A tryptophan sits on a strand of this bacterial DUF3168 domain-containing protein, with valines and tyrosines in the surrounding site and several aspartates nearby. A 63-residue minibinder lays two helices across this surface. All structures here are computed, and each change in binding is a model's prediction for that variant's interface, not a measurement.

Target: MIGKVIYGRLSAEPTVIAIVGQKIYPDLTPQDVQYPFCVYTIVNSLPVDYKDGQSNLEEVQFQIDCYTQNYDTTQELANNIRNSLDRFVGSVNGVEVQTIKYMSSDSQVYNPTLNVYWMSIDFMARMKR

Starting binder: NNDSEEIAEMFKEMEEEYLEFLASSKAAGIKPSEKDEQNFILELIGKALKKRARLRLRRRRRQ

The two are predicted to dock like this:
């Protein structure tokens, strides 16, 4: 499961943990979480077939959403996440990753009533089952 | 950009729900603590992420 790779990579990356610590969550946060933090979400997963009809590969689209109360912190966090995951090849927590590709980022958006900056980053992973 | 506009729209919906939560609390004679407000906002974030994931799947299916 790609979630083990996402958490394993980000929670071991000094530039990421310096901002969010261990606050890197699948799907939803626990209660009482303070900014800044990240949430990762699996958007889609599809099998990959070769021309000869056989593959144990899956392509998984996932997104990482950053929530902070500071514009510069949000940009830095997003950049550090991208650098940690983009072009990664290897095995993490028993999951073999052929590659992770950075796809895109949204411009961060601020809501002054909620006092939150939100930035989303998209990735595609190719991995073995 | 379409994705930036979508996020801004979701924030506006979250803001509306947050203001309704404050208004409902005031009508009930309750002032939410900072912790209560933050936990409500965290729940709104979770709902927004789920909605965004559904919208992104619908966009891909239309293509």
């Amino acid at each position: 499961m790609i979630g083990k790779v996402i958490y394993g990579r980000l929670s071991a990356e000094p530039t990421v943990i310096a901002i969010v610590g261990q606050k890197i969550y699948p799907d939803l946060t626990p209660q009482d979480v303070q900014y800044p933090f990240c949430v990762y979400t699996i958007v889609n997963s599809l099998p990959v077939d070769y021309k000869d009809g056989q593959s144990n590969l899956e392509e998984v689209q996932f997104q990482i959403d950053c929530y902070t109360q500071n514009y510069d912190t949000t940009q830095e966090l997003a950049n550090n996440i991208r650098n940690s995951l983009d072009r990664f090849v290897g095995s993490v927590n028993g999951v073999e990753v052929q590659t992770i590709k950075y796809m895109s980022s949204d411009s961060q958006v601020y809501n002054p009533t909620l006092n939150v900056y939100w930035m989303s980053i998209d990735f595609m992973a190719r991995m073995k089952r | 950009n379409n994705d930036s506009e979508e996020i801004a729209e979701m924030f506006k919906e979250m803001e509306e729900e947050y203001l309704e939560f404050l208004a409902s609390s005031k009508a009930a004679g309750i002032k939410p603590s900072e912790k209560d407000e933050q936990n409500f906002i965290l729940e709104l974030i979770g709902k927004a992420l789920k909605k965004r994931a559904r919208l992104r799947l619908r966009r891909r299916r239309r293509q």

Substitutions are always in the binder, and the residues they touch belong to the target. Each step edits the best design so far and is compared with it.

Problem: On helix 2, Gln38 hydrogen-bonds to Gln34 and the Val33 backbone, while Arg56 bonds to Gln63 and forms a salt bridge with Asp122. Is predicted binding worse or better with Q38N and R56I?

Solution: Neither; it is about the same, so the starting design stays. Asn38 keeps the backbone bond and Ile56 rests against target Val43, perhaps offsetting the lost polar contacts.

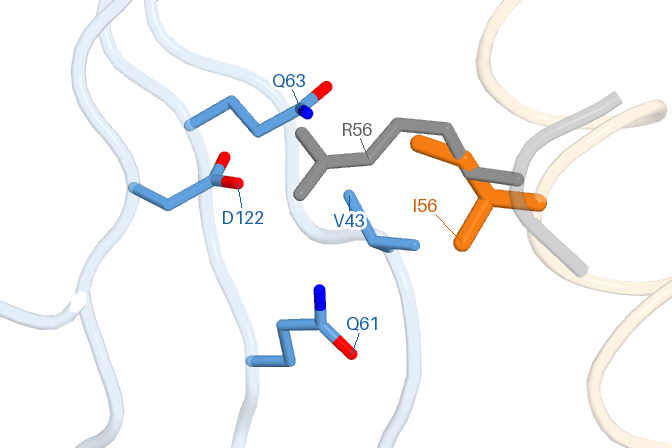
R56I near target Val43, Gln63 and Asp122, with the old side chain gray, the new one orange and the target blue. In every panel, a dashed line is a polar contact in that particular model; the description keeps to bonds found in a majority of the models.

Problem: Glu15 on helix 1 bonds to Asn111 and Thr113. On helix 2, Ile45 touches Tyr67, Leu49 touches Val39, Asp65 and Tyr67, and Arg60 meets Asn44 and Gln61. True or false: E15M, I45E, L49I and R60Y strengthen predicted binding.

Solution: False; it gets far weaker, and the model cannot place the binder reliably. Burying a glutamate against target Tyr67 is one plausible cost.

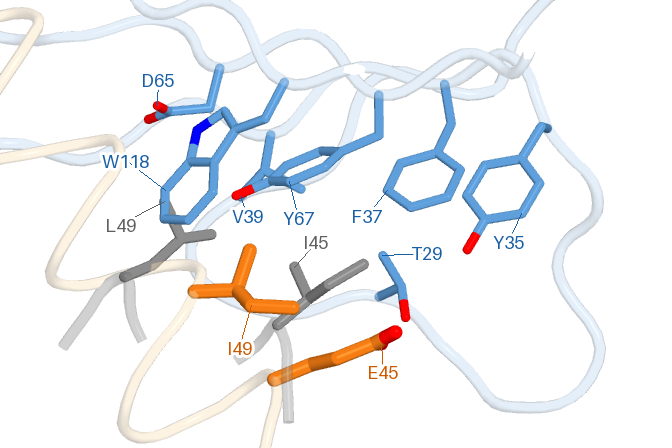
L49I and I45E, overlaid on the earlier pose, near target Val39, Asp65 and Tyr67.

Problem: Ile7 on helix 1 lies against Val109 and Trp118, and Leu42 on helix 2 against Thr29, Val33 and Phe37. What do I7V and L42I do to predicted affinity?

Solution: They lower it. Val7 keeps both partners, Ile42 adds Tyr35 and a backbone bond to Thr29, and binder Arg56 loses its salt bridge. That loss or the smaller valine may be responsible.

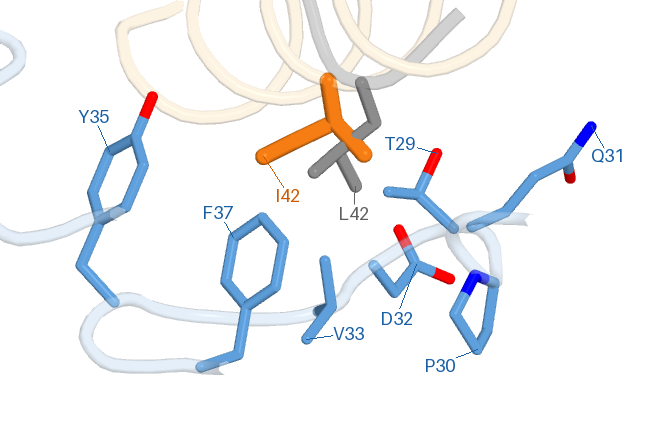
L42I among target Thr29, Val33, Tyr35 and Phe37.

Problem: Ile41 on helix 2 touches Leu114. Further along, Arg52 bonds to Gln63 and Ser120 and pairs with Asp65 and Asp106. Does I41M with R52A improve modelled binding?

Solution: No, it is a large regression, and the binder shifts. Met41 still meets Leu114, but Ala52 only grazes Asp106, suggesting that alanine leaves too much space unfilled.

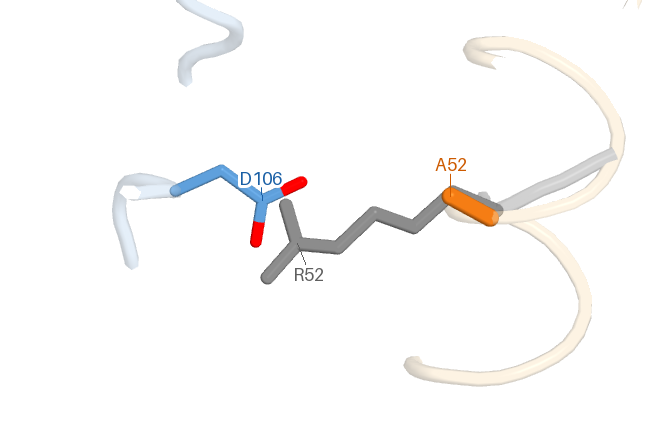
R52A near target Asp106, with the old binder overlaid on the new pose.

Problem: Ile7, Leu42 and Leu49 supply nonpolar contacts, while Asn39 on helix 2 touches Gln31 and bonds to Asp32. Would I7T, N39D, L42H and L49M hurt the predicted grip?

Solution: Yes, badly, leaving no dependable pose. Two nonpolar side chains turn polar, and Asp39 could repel target Asp32.

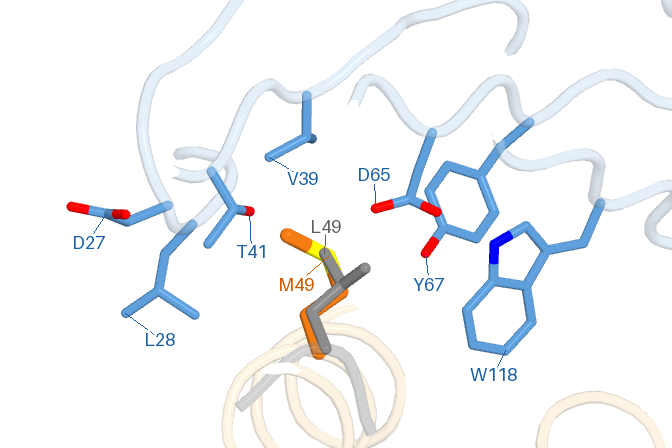
L49M near target Val39, Asp65 and Tyr67.

Problem: On helix 1, Ala8 brushes Val109, Phe11 nestles among Val109, Tyr110, Asn111, Leu114, Val116 and Trp118, and Tyr18 covers Thr113 and Leu114. Lys35 on helix 2 touches Asp32. Is predicted binding worse or better with A8M, F11Y, Y18R and K35P?

Solution: Far worse, with the pose uncertain. Tyrosine's hydroxyl may crowd the pocket, and proline may disturb the helix.

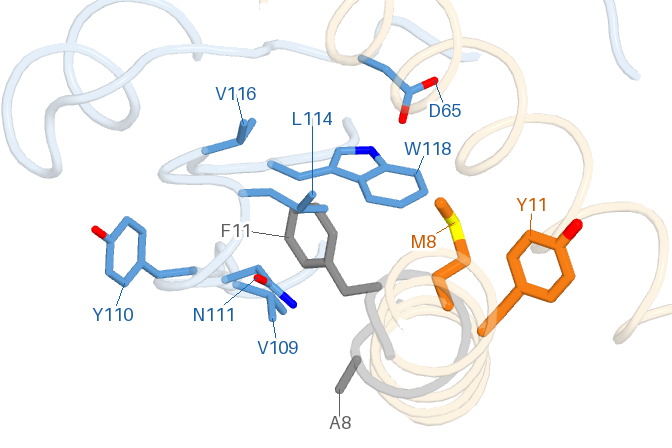
F11Y and A8M, overlaid on the earlier pose, near target Val109, Val116 and Trp118.

Problem: Ser4 on helix 1 skims Asp106, Ser107 and Val109, and Glu15 bonds to Asn111 and Thr113. True or false: S4Y and E15S strengthen computed binding.

Solution: False; it weakens. Tyr4 settles against Ser107 and Val109, but Ser15 touches Thr113 without either hydrogen bond, probably being too short.

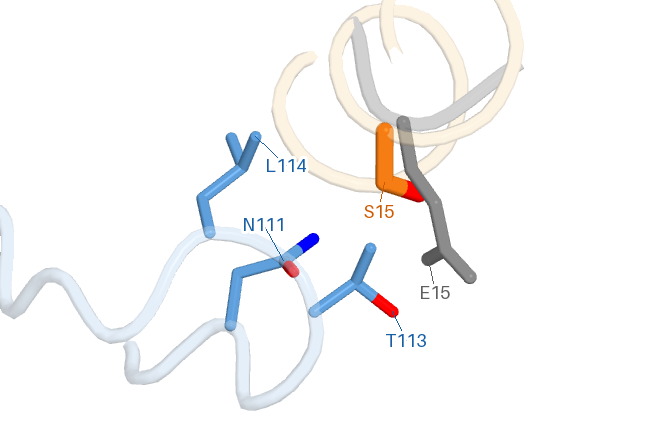
E15S beside target Asn111 and Thr113.

Problem: Binder Arg52 and Arg56 pair with the target's aspartates. What do R52K and R56K do to predicted affinity?

Solution: Nothing meaningful, and the starting design stays. Lys52 keeps Gln63, Ser120 and Asp65, and Lys56 keeps Asp122. Another long, positive side chain apparently does much the same job.

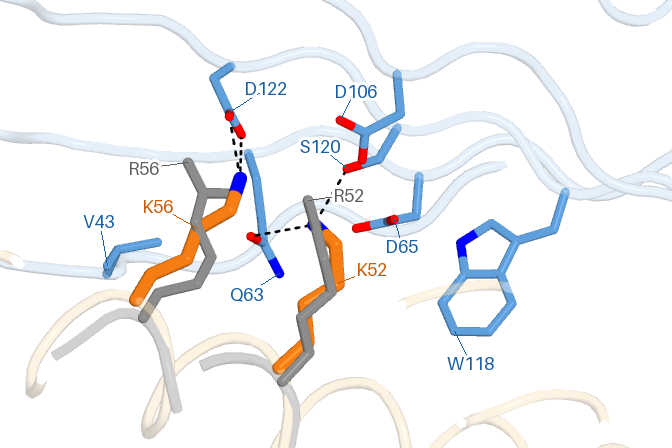
R52K and R56K facing target Gln63, Asp65, Ser120 and Asp122.

Problem: Glu15 bonds to Asn111 and Thr113, and Arg56 pairs with Asp122. Do the charge reversals E15R and R56E improve modelled binding?

Solution: No, it falls sharply and no trustworthy pose emerges. Glu56 would face a like charge in target Asp122, while Arg15 may disrupt the bonds to the loop region.

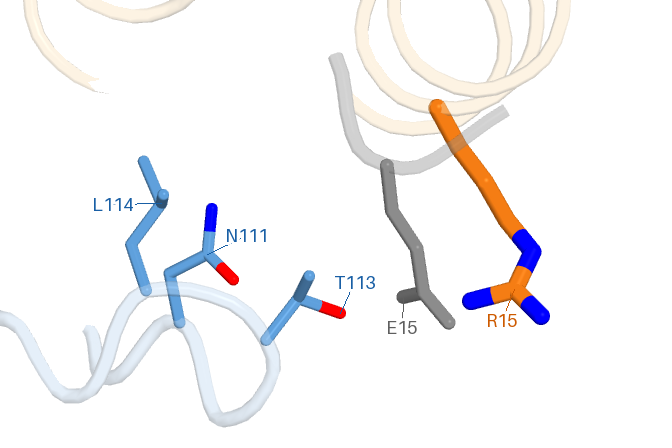
E15R beside target Asn111 and Thr113.

Problem: Along helix 2, Lys35 touches Asp32, Leu42 reaches Thr29, Val33 and Phe37, Arg52 holds its polar network, and Arg60 meets Asn44 and Gln61. Would K35R, L42V, R52H and R60I hurt the predicted grip?

Solution: Yes, greatly. Arg35 gains a salt bridge with Asp32 and Ile60 touches Gln61, but Val42 keeps only Thr29 and His52 only Gln63. Those two shorter side chains likely leave gaps.

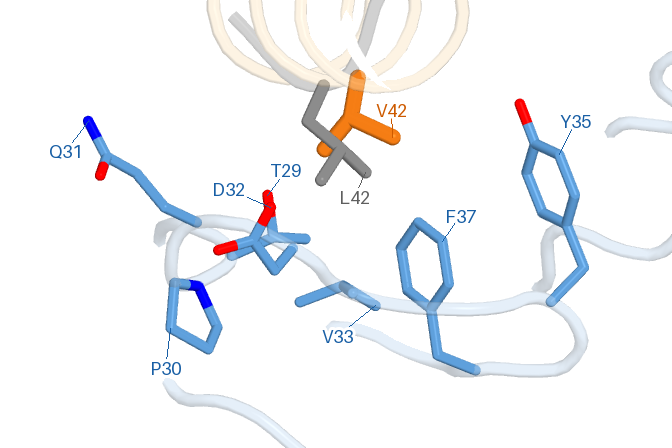
L42V near target Thr29, Val33 and Phe37.

Problem: Tyr18 and Ile41 flank Leu114, Lys35 touches Asp32, and Leu42 lies against Val33 and Phe37. Is predicted binding worse or better with Y18Q, K35R, I41D and L42H?

Solution: Far worse, and the binder's placement is unreliable. Polar groups probably make poor partners for these nonpolar target residues.

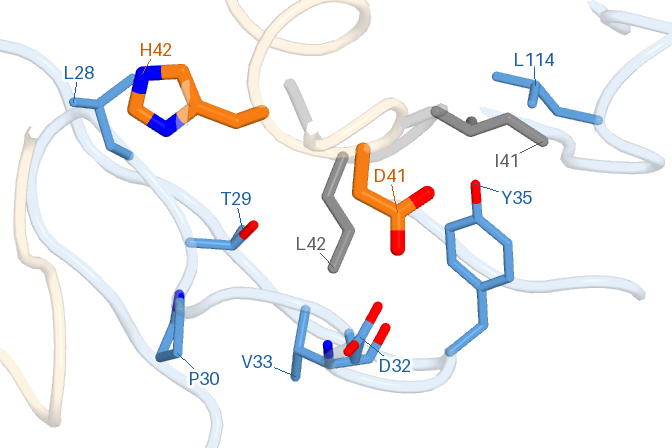
L42H and I41D near target Val33, Tyr35 and Leu114.

Problem: On helix 1, Asp3 sits near the like charges of Asp106 and Asp122, and Lys12 grazes Asn111. On helix 2, Asn39 bonds to Asp32 and Ala48 touches Trp118. True or false: D3N, K12L, N39L and A48G strengthen predicted binding.

Solution: False; it gets weaker. Asn3 bonds to Asp122, but Leu39 loses the Asp32 bonds, Leu12 and Gly48 make no steady contact, and binder Arg56 loses its salt bridge. These losses seem to outweigh any relief from repulsion.

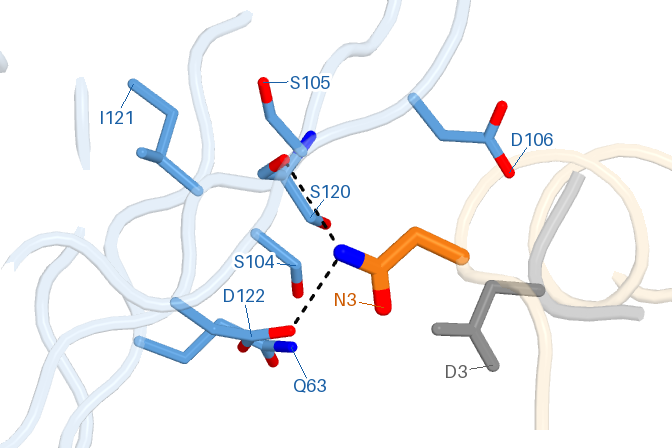
D3N near target Asp106, Ser120 and Asp122.

Problem: Ile7 and Phe11 meet Trp118, Ile41 meets Leu114, and Leu49 meets Val39, Asp65 and Tyr67. What do I7F, F11L, I41F and L49F do to computed affinity?

Solution: They lower it steeply, with no convincing pose. Three new rings may be too bulky, although the substitutions cannot be separated.

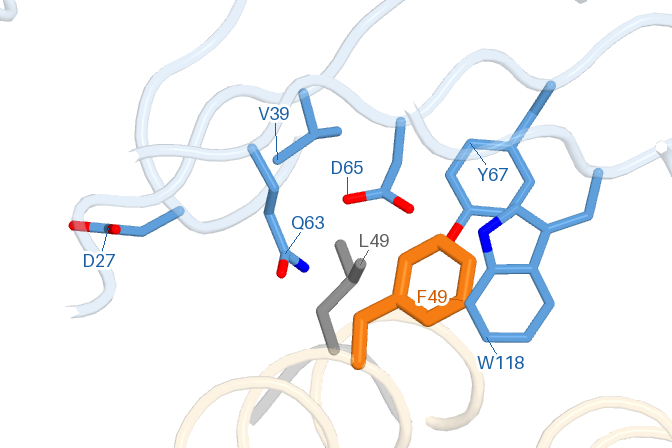
L49F, overlaid on the earlier pose, near target Val39, Asp65 and Tyr67.

Problem: Phe11 fills the pocket by Val116, Gln38 bonds to Val33 and Gln34, Leu42 reaches Phe37, and Arg52 pairs with Asp65 and Asp106. Do F11M, Q38H, L42I and R52F improve predicted binding?

Solution: Yes, and all four are carried forward. Met11 retains Val109, Asn111, Val116 and Trp118. His38 keeps both bonds and, like Ile42, adds Tyr35. Phe52 lies against Gln63, Trp118 and Ser120, suggesting that ring packing can replace the salt bridges. No one substitution can take the credit, and L42I appeared earlier in a weaker variant.

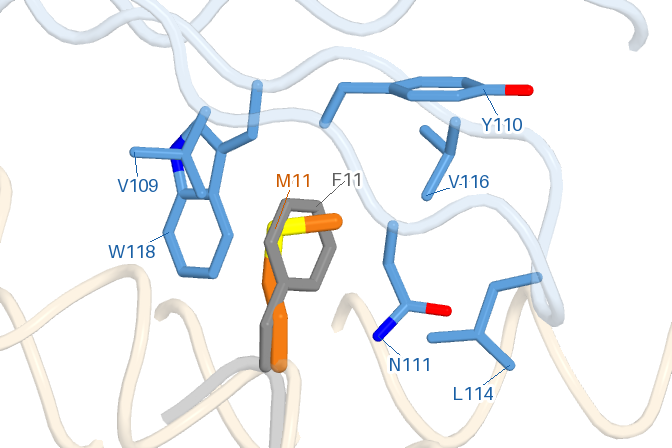
F11M among target Val109, Asn111, Val116 and Trp118.

Problem: Met10 on helix 1 touches Trp118, and Arg60 bonds to Gln61. Would M10L and R60I hurt the predicted grip?

Solution: No, they improve it, and both are kept. Leu10 and Ile60 touch the same partners, binder Ser4 gains a backbone bond to Asp106, and binder Arg56 reaches Val43, while Ile42 loses Thr29. These small shifts do not clearly explain the gain.

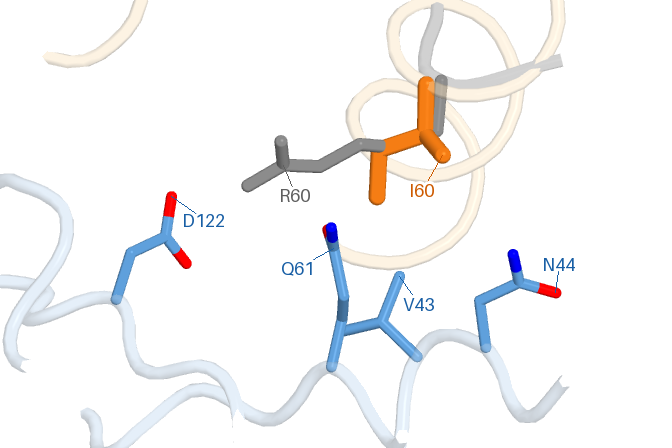
R60I near target Val43, Asn44 and Gln61.

Problem: Asn1 at the binder's tip brushes Asp106, Met11 and Phe52 meet Trp118, and Tyr18 covers Thr113 and Leu114. Is predicted binding worse or better with N1L, M11W, Y18Q and F52S?

Solution: Far worse, with the pose in doubt. Trp11 may overfill its pocket, while Gln18 and Ser52 give up aromatic packing.

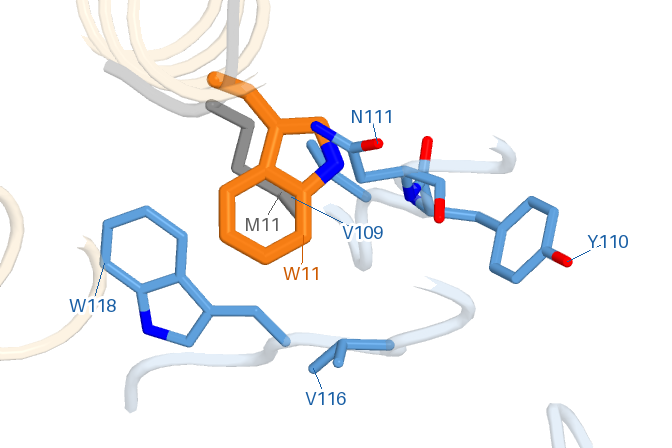
M11W near target Val109, Val116 and Trp118.

Problem: Ser4 bonds to Asp106, Asn39 to Asp32, Arg56 pairs with Asp122, and Leu57 on helix 2 touches Val43 and Asn44. True or false: S4V, N39F, R56E and L57A strengthen modelled binding.

Solution: False; it is far weaker, and the model finds no reliable placement. Three partners for target aspartates disappear, and Glu56 again risks repulsion.

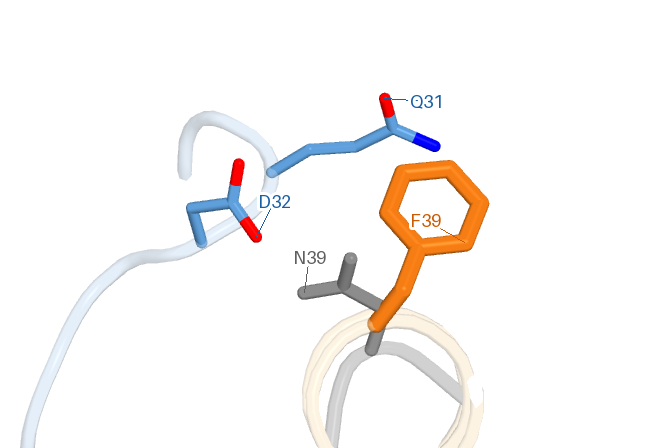
N39F, overlaid on the earlier pose, beside target Gln31 and Asp32.

The best design overall carries M10L, F11M, Q38H, L42I, R52F and R60I. It is predicted to bind better than the start, with a confidently modelled interface.

Final binder: NNDSEEIAELMKEMEEEYLEFLASSKAAGIKPSEKDEHNFIIELIGKALKKFARLRLRRIRRQ

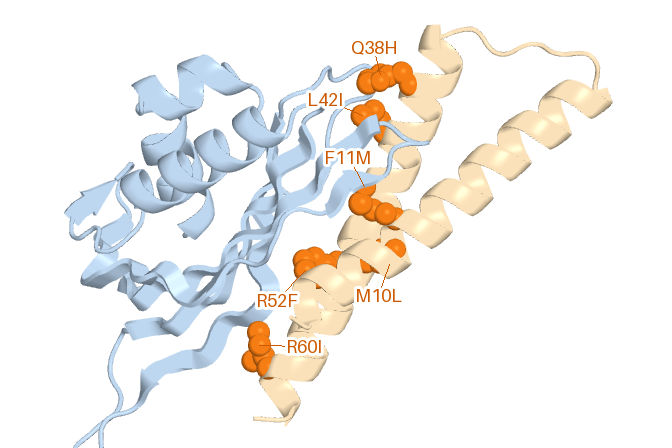
The final complex, with the target pale blue, the binder pale orange and the changed side chains as orange spheres.

Because substitutions came in groups, the preferences are inferred. The predictions favor surrounding target Trp118 with nonpolar side chains at binder positions 7, 10, 11, 48 and 52. Methionine or phenylalanine suits 11, while 52 takes phenylalanine or a long, positive side chain. Binder Tyr18 and Ile41 cover target Leu114, and leucine or isoleucine at 42, 45 and 49 covers the surface around target Phe37 and Tyr67.

At the edges, the predictions favor keeping the hydrogen bonds of binder Glu15 and Asn39, with histidine or glutamine at 38. Position 56 tolerates arginine, lysine or isoleucine. They disfavor glutamate there, small residues at 52, polar groups at 41, 42 and 45, and several bulky rings added at once.